Interviewer: The target is an NTF2 domain-containing protein: MEEQVEMVGRAFVDHYYHLFDNDRAALSSLYQPTSILTFEGQKIVGVDDISSKLHQLPFDQSKHLISTIDSQPSSSSGGIMVFVSGSLQLPGEEHQLRFSQMFHLIPTPQGSFFVQNDIFRFNYG

The starting antibody Fv, numbered sequentially along each of VH and VL, is: VH: EVQLVESGGGLVQPGGSLRLSCAASGFSLSIYSLHWVRQAPGKGLEWVAYIGTLFDDKSYADSVKGRFTISADTSKNTAYLQMNSLRAEDTAVYYCARFSDNLFPVTGMAYWGQGTLVTVSS VL: DIQMTQSPSSLSASVGDRVTITCRASQSIGSYLAWYQQKPGKAPKLLIYSASTLQSGVPSRFSGSRSGTDFTLTISSLQPEDFATYYCQQVLERPFTFGQGTKVEIK

A model of the two together, with the target as the first chain:
């Protein structure tokens, strides 16, 4: 259980940021109509609005550098909490932007997961 | 490369038992779910059973509930289908299958084994 | 359980023909539908997922569409290698039921 939860969390994080950095439009497939993104305090609900927000972010050609991944089962019904810390590297910038991101993954009948909750914050100072 | 290899099929009498194996390679059953699908001679496809090992999540078609048990040994990366109280209508080629190229999102059953024949006959 | 009603059960066609196969779900399944091709003695091969998305490596002559609970697989110009049996499958909820199949034969 604990080892498998960590493996799924790591696989999700690798997949999520690979898509973000290389095929951002594909991220919409990870969300459902009930999904909520909070980006720097702004709450956005649903696949279309979340996809639009992520596409509009000024992170073209960005690279997410992951420092830590923590994963926990959220309930006996199969949810997984994933907490990420890392840095966002932008082309031509010397300094990196520190960030934290939390995902709550909910199992689907197909044996996959979708992102029910997604919270992103830059870490200033 | 993802591969699925079924084994354990054969001839068995009605009321008998048989255990099928599905050896997986190129991915981990600790992460990916696995399905059994069968096809009676000259007939269509029938979904049989599902296992997700992470939360020991299992389900079965009504036609096999109470008689078949799906399980997995993640250390051997192998799934099993224990078939008890076999009937003539269980005669089929049994496939193991996995959904799509990645864990997120799920697409369709992109990976299939070659199948193993189970014949239930007196 | 969700029943998938597939039609026709068989059809005969010539190379170059446009072929249409339909599948109807007994209740709403959204776009959670896959199409498979199966040749004798072989395992099924995924053609289309999410009702209309082509699986990698599948020729563009294959396409899928949805109208409510009605789903269509179309082969725009039938090729010799397309003579096979085709199945739809709903993948919304377990049990992930298949249609009964459509055999496409050479005329």
């Amino acid at each position: 259980m604990e080892e498998q939860v960590e493996m799924v969390g790591r696989a999700f994080v690798d997949h999520y940021y690979h898509l973000f950095d290389n095929d951002r439009a594909a991220l919409s497939s990870l969300y459902q109509p009930t999904s909520i993104l909070t980006f720097e305090g702004q709450k956005i609900v649903g696949v279309d609005d979340i996809s639009s927000k992520l596409h509009q972010l000024p992170f073209d050609q960005s690279k997410h550098l992951i420092s830590t991944i923590d994963s926990q089962p959220s309930s006996s019904s199969g949810g997984i909490m994933v907490f990420v810390s890392g840095s966002l590297q932008l082309p031509g910038e010397e300094h990196q932007l520190r960030f934290s991101q939390m995902f709550h993954l909910i199992p689907t009948p197909q044996g996959s997961f979708f992102v029910q909750n997604d919270i992103f914050r830059f870490n200033y100072g | 490369e993802v591969q699925l290899v079924e084994s354990g099929g054969g001839l068995v009498q009605p009321g008998g038992s048989l255990r099928l194996s599905c050896a997986a390679s190129g991915f981990s059953l600790s992460i990916y779910s696995l399905h059994w699908v069968r096809q009676a001679p000259g007939k269509g496809l029938e979904w049989v059973a599902y296992i997700g090992t992470l939360f020991d999540d299992k389900s079965y078609a009504d036609s096999v509930k109470g008689r078949f048990t799906i399980s997995a040994d993640t250390s051997k990366n192998t799934a099993y289908l224990q078939m008890n109280s076999l009937r003539a209508e269980d005669t089929a080629v049994y496939y193991c299958a996995r959904f799509s190229d990645n864990l997120f999102p799920v697409t369709g059953m992109a990976y299939w084994g070659q199948g193993t024949l189970v014949t239930v006959s007196s | 359980d969700i029943q998938m009603t597939q039609s026709p059960s068989s059809l005969s066609a010539s190379v170059g023909d446009r072929v249409t196969i339909t599948c109807r779900a007994s209740q709403s399944i959204g776009s959670y539908l896959a199409w498979y091709q199966q040749k004798p003695g072989k395992a099924p091969k995924l053609l289309i997922y999410s009702a209309s998305t082509l699986q990698s490596g599948v020729p563009s002559r294959f396409s899928g569409s949805r109208s409510g609970t009605d789903f269509t697989l179309t082969i725009s110009s039938l090729q010799p290698e397309d003579f096979a049996t085709y199945y739809c499958q709903q993948v919304l909820e377990r049990p992930f039921t298949f249609g009964q199949g459509t055999k496409v034969e050479i005329k």

Designer: All structures here are predicted, and the outcomes are computed from them rather than measured.

Interviewer: How do tyrosine in place of VH Phe55, aspartate in place of VH Asn102 and tyrosine in place of VH Pro105 alter the interaction?

Designer: The predicted interaction is enhanced, so this variant becomes the reference. The proline touched only target Ser29, whereas VH Tyr105 also reaches target Leu30 and His15, hydrogen bonding to the histidine and, through its backbone, to target Ser112. VH Tyr55 trades packing against target Ile80 and Phe113 for a bond to target Gly79's backbone. No single mutation can take the credit.

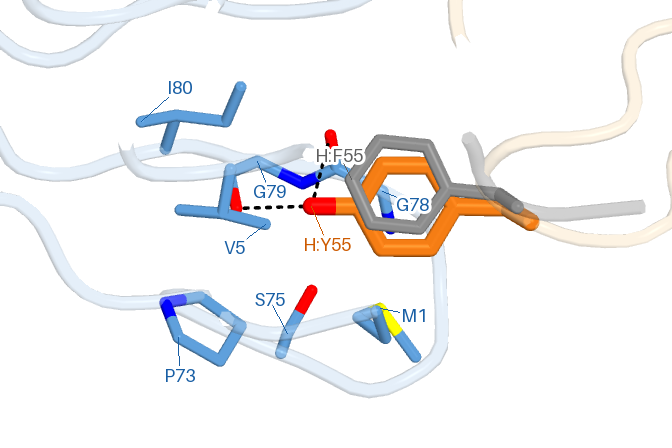
Tyrosine (orange) in place of VH Phe55 (gray), with target Met1, Gly79 and Ile80 (blue). Only one of the repeated predictions is pictured each time, with dashes for its possible hydrogen bonds; only those that persist from model to model count as bonds in the text.

Interviewer: Before I order serine in place of VH Tyr55 and proline in place of VL Tyr32, do they hurt binding?

Designer: No, they are predicted to be essentially neutral, and the reference stays. The small serine leaves target Met1, Gly78 and Gly79 for Pro107, while the proline gives up only glancing contacts. Neither tyrosine seems essential.

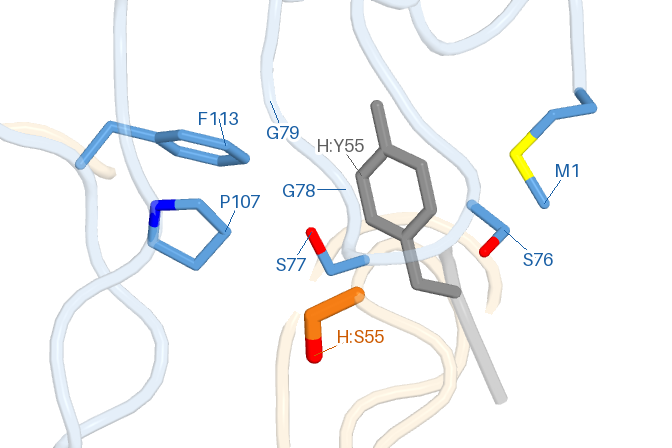
Serine in place of VH Tyr55, with target Met1, Gly78, Gly79 and Pro107.

Interviewer: Evaluate tyrosine in place of VH Ile31 with leucine in place of VH Phe99.

Designer: Predicted affinity decreases sharply. VH Tyr31 keeps target Met7 and Val8 but loses Gln4 on the same helix, and VH Leu99 still meets target Gln110. Such small contact changes don't explain the drop.

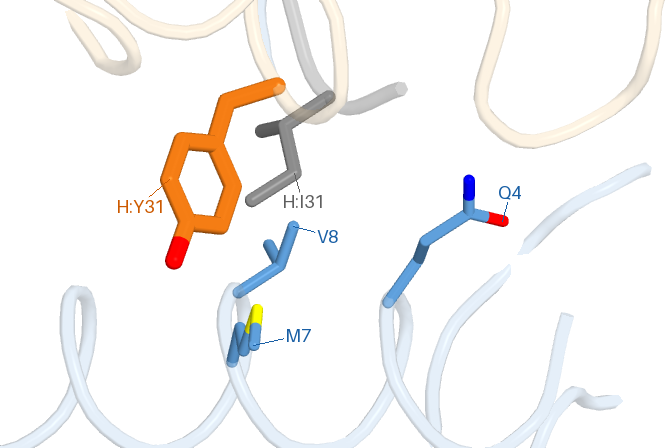
Tyrosine in place of VH Ile31, with target Gln4, Met7 and Val8.

Interviewer: What do leucine in place of VH Phe104 and methionine in place of VL Tyr32 do to the interaction?

Designer: The modelled interaction is diminished. The phenylalanine, in CDR-H3, lies against target Val8, Ala11, Phe12, His15 and Phe113. Leucine keeps only the histidine from that group, though it adds target Leu30 and a bond to Ser112. It may be too small for this largely hydrophobic patch. VH Tyr105 also loses target His15, while the methionine remains peripheral.

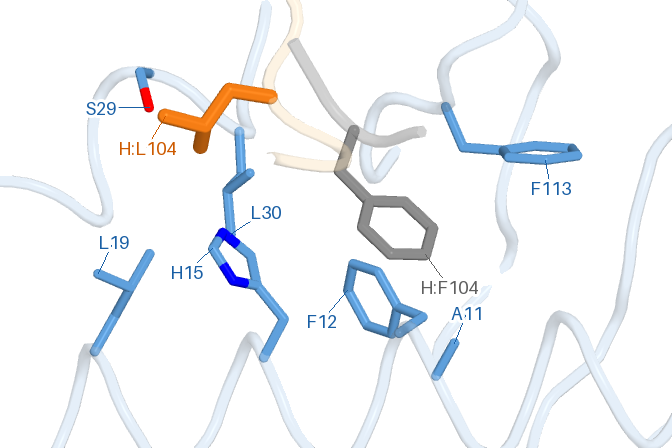
Leucine in place of VH Phe104, with target Phe12, His15, Leu30 and Phe113.

Interviewer: Would phenylalanine in place of both VH Tyr50 and VH Tyr55 hurt binding?

Designer: No, it is predicted to help, and this becomes the reference. VH Phe50 stays against target Gly111. VH Phe55 gives up the bond to target Gly79 and regains Ile80 and Phe113. Those nonpolar strand residues may prefer a ring without a hydroxyl, though either mutation could drive the gain.

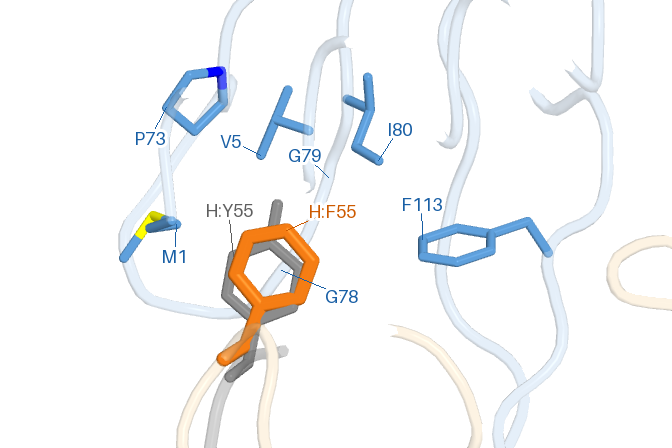
Phenylalanine in place of VH Tyr55, with target Met1, Gly79, Ile80 and Phe113.

Interviewer: How does affinity respond to glycine in place of VH Ser33 and alanine in place of VH Phe104?

Designer: Computed affinity falls steeply, and the binder shifts. The alanine merely grazes target Ser29, leaving the patch the ring covered. The glycine forms a backbone hydrogen bond with target Gly111, apparently too little compensation.

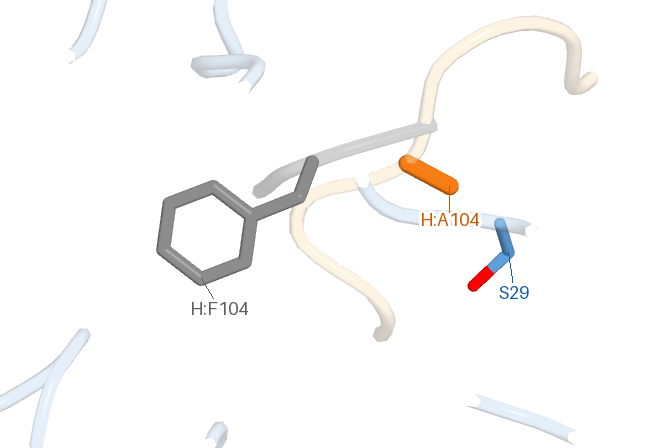
Alanine in place of VH Phe104, with target Ser29 and the old binder laid onto the new pose.

Interviewer: State the effect of tyrosine in place of both VH Phe55 and VH Leu103, plus alanine in place of VL Phe96.

Designer: The predicted interaction is greatly diminished. The binder cannot be placed reliably, so its new contacts are unknown. In the reference, VH Leu103 pairs backbones with target Phe113, VH Phe55 touches that same residue, and VL Phe96 rests on target Pro109 and Gln110. Disturbing all three may be too much.

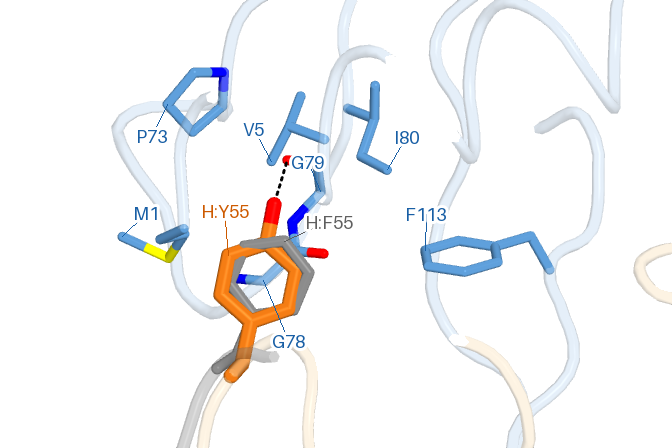
Tyrosine in place of VH Phe55, with target Met1, Gly78, Ile80 and Phe113.

Interviewer: Before I order asparagine in place of VH Ser33, threonine in place of VH Asp57 and proline in place of VH Val106, do they hurt?

Designer: Yes, predicted binding suffers badly. The asparagine bonds to target Gly111's backbone, the threonine makes no lasting contact, and the proline meets target Gln110 as valine did. However, neighbouring VH Tyr105 loses target His15. Proline may constrain CDR-H3, but the contacts don't settle the cause.

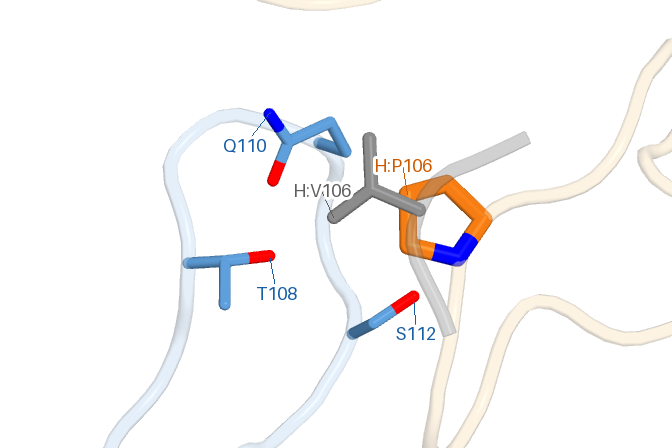
Proline in place of VH Val106, with target Thr108, Gln110 and Ser112.

Interviewer: Evaluate tyrosine in place of both VH Phe104 and VL Phe96, with serine in place of VL Tyr32.

Designer: Expected affinity decreases greatly, and the binder sits differently. VH Tyr104 leaves the hydrophobic patch, its backbone bonding to target Arg10. VL Tyr96 abandons target Pro109 and Gln110 and just brushes Asp14, while VL Ser32 stays clear. The added hydroxyls may fit the original site poorly.

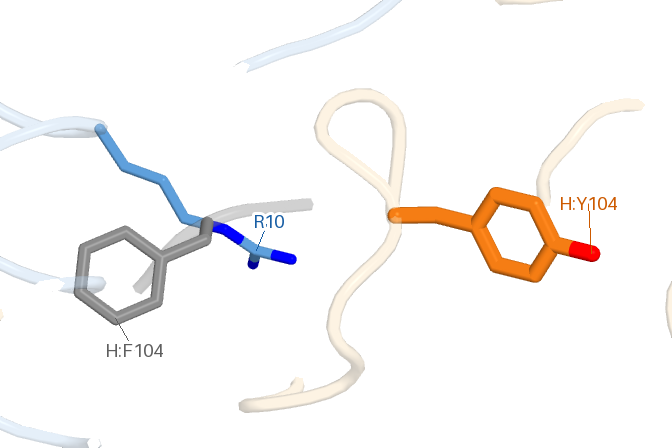
Tyrosine in place of VH Phe104, with target Arg10 and the old binder laid onto the new pose.

Interviewer: How do threonine in place of VH Phe50, phenylalanine in place of VL Tyr32 and methionine in place of VL Phe96 alter the interaction?

Designer: The predicted interaction is about the same, so the reference stands. The threonine loses target Gly111, the methionine loses target Pro109, and the phenylalanine skims target Gln32. Hydrogen bonds to target Gln110 pass from VL Val91 and VL Leu92 to VH His35 and VH Tyr105, perhaps balancing the losses.

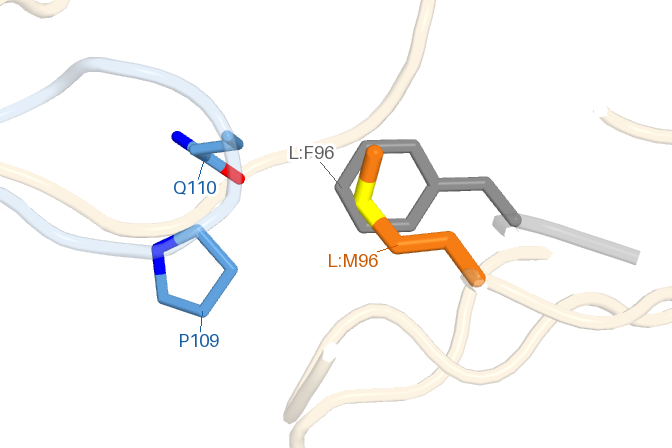
Methionine in place of VL Phe96, with target Pro109 and Gln110.

Interviewer: Is binding hurt by phenylalanine in place of VH Ile31, isoleucine in place of VH Leu54 and arginine in place of VH Tyr105?

Designer: Yes, modelled binding suffers. The phenylalanine keeps the same helix contacts, and VH Ile54 swaps target Met1 for Phe113. The arginine keeps its backbone bond but loses target His15, Ser29 and Leu30. Its charge may suit that spot poorly, though the other mutations could contribute.

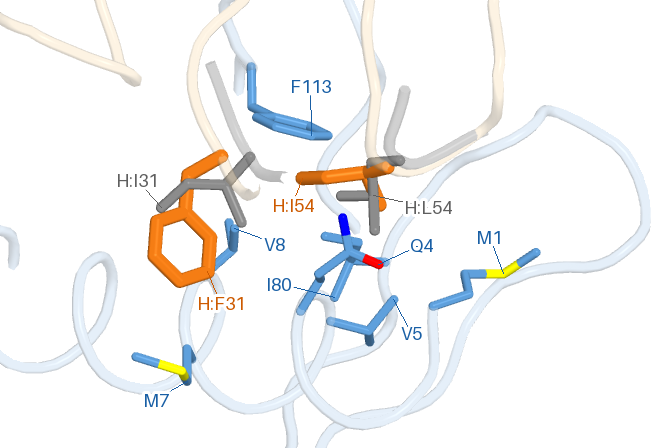
Isoleucine in place of VH Leu54 and phenylalanine in place of VH Ile31, with target Gln4, Met7, Val8 and Phe113.

Interviewer: Evaluate tyrosine in place of VH Phe104 with phenylalanine in place of VL Leu92.

Designer: Predicted affinity decreases. The tyrosine bonds to the backbones of target Val8 and Phe12 but no longer packs against Val8, Ala11 or His15. VL Phe92 preserves the backbone bond to target Gln110, which points suspicion toward the tyrosine.

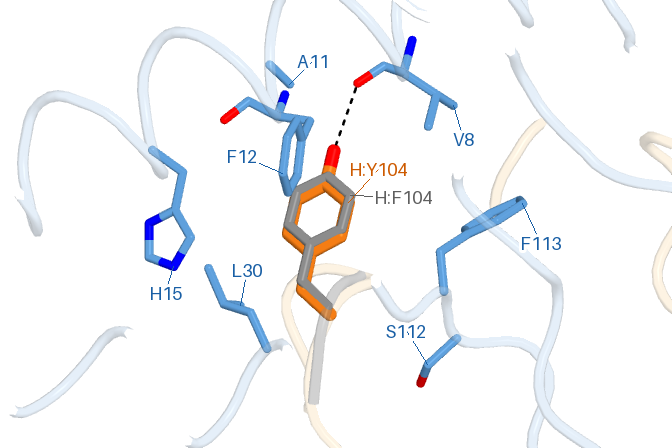
Tyrosine in place of VH Phe104, with target Val8, Phe12, His15 and Phe113.

Interviewer: And how does that same tyrosine alter the interaction alongside aspartate in place of VL Leu92?

Designer: The computed interaction is diminished again. VL Asp92 also keeps the bond to target Gln110. VH Tyr104 makes the same hydrogen bonds and now loses only target His15. Burying its hydroxyl probably costs more than those bonds repay.

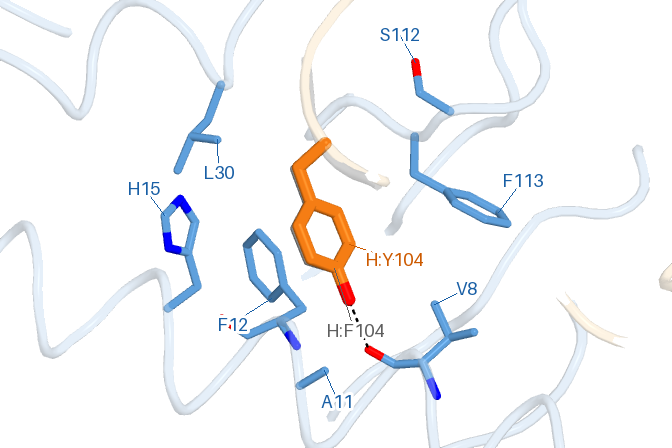
Tyrosine in place of VH Phe104, with target Val8, Ala11, Phe12 and His15.

Interviewer: Would asparagine in place of VH Leu54, valine in place of VH Phe55 and phenylalanine in place of VL Leu92 hurt?

Designer: Yes, predicted binding suffers severely. The asparagine makes only faint contacts where leucine lay against target Met1 and Gln4, and the valine reaches none of the ring's partners. VL Phe92 keeps its backbone bond, so lost hydrophobic packing in CDR-H2 is the likelier cause.

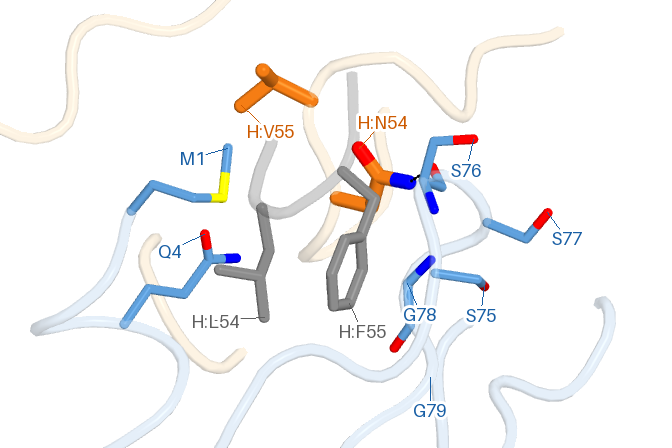
Valine in place of VH Phe55 and asparagine in place of VH Leu54, with target Met1, Gln4, Ser76 and Gly78.

Interviewer: Evaluate asparagine in place of VH Asp102 with leucine in place of VH Tyr105.

Designer: Predicted affinity increases, making this the reference. The asparagine brushes target His15 as well as Ser112. The leucine only grazes target Ser29 and Ser112, giving up the tyrosine's hydrogen bonds and packing, so the contacts don't explain the gain.

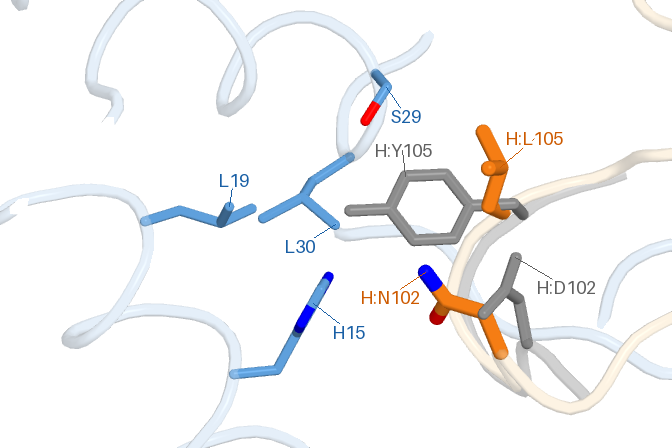
Leucine in place of VH Tyr105 and asparagine in place of VH Asp102, with target His15, Ser29 and Leu30.

Interviewer: Which design is best overall?

Designer: That last variant is predicted to be far better than the start, although it differs only by phenylalanine in place of VH Tyr50 and leucine in place of VH Pro105: VH: EVQLVESGGGLVQPGGSLRLSCAASGFSLSIYSLHWVRQAPGKGLEWVAFIGTLFDDKSYADSVKGRFTISADTSKNTAYLQMNSLRAEDTAVYYCARFSDNLFLVTGMAYWGQGTLVTVSS VL: DIQMTQSPSSLSASVGDRVTITCRASQSIGSYLAWYQQKPGKAPKLLIYSASTLQSGVPSRFSGSRSGTDFTLTISSLQPEDFATYYCQQVLERPFTFGQGTKVEIK

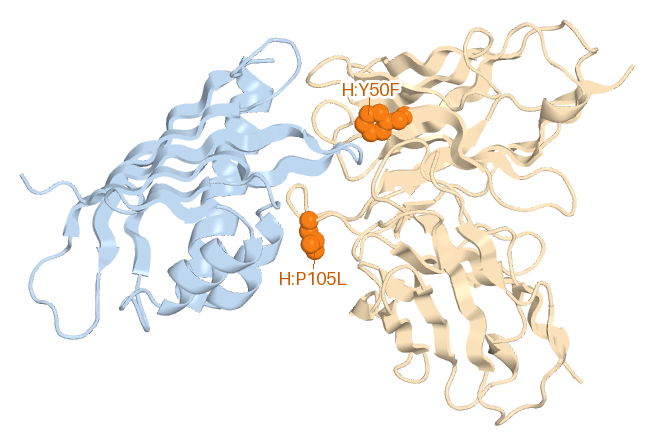
The final complex, with the target pale blue, the binder pale orange and side chains that differ from the start as orange spheres.

Interviewer: What does this target want from a binder?

Designer: The predictions favor phenylalanine at VH 104, against target Val8, Ala11, Phe12, His15 and Phe113. They also favor nonpolar cover from VH Ile31, VH Leu54 and VH Phe55 over the target's N-terminal region and nearby strands, although serine roughly matches tyrosine at VH 55. VH Phe50, VH Phe99, VH Val106, VL Arg94 and VL Phe96 surround target Pro109 to Gly111, with some tolerance at VH 50 and VL 96. VH Leu103, VL Val91 and VL Leu92 supply backbone hydrogen bonds, and leucine at VH 105 is favored alongside VH Asn102.

Because the mutations come in groups, individual blame is an inference. Still, the predictions argue against shrinking VH Phe104 or adding a hydroxyl to it, stripping bulk from VH 54 and VH 55 together, or assuming that extra hydrogen bonds make a better design.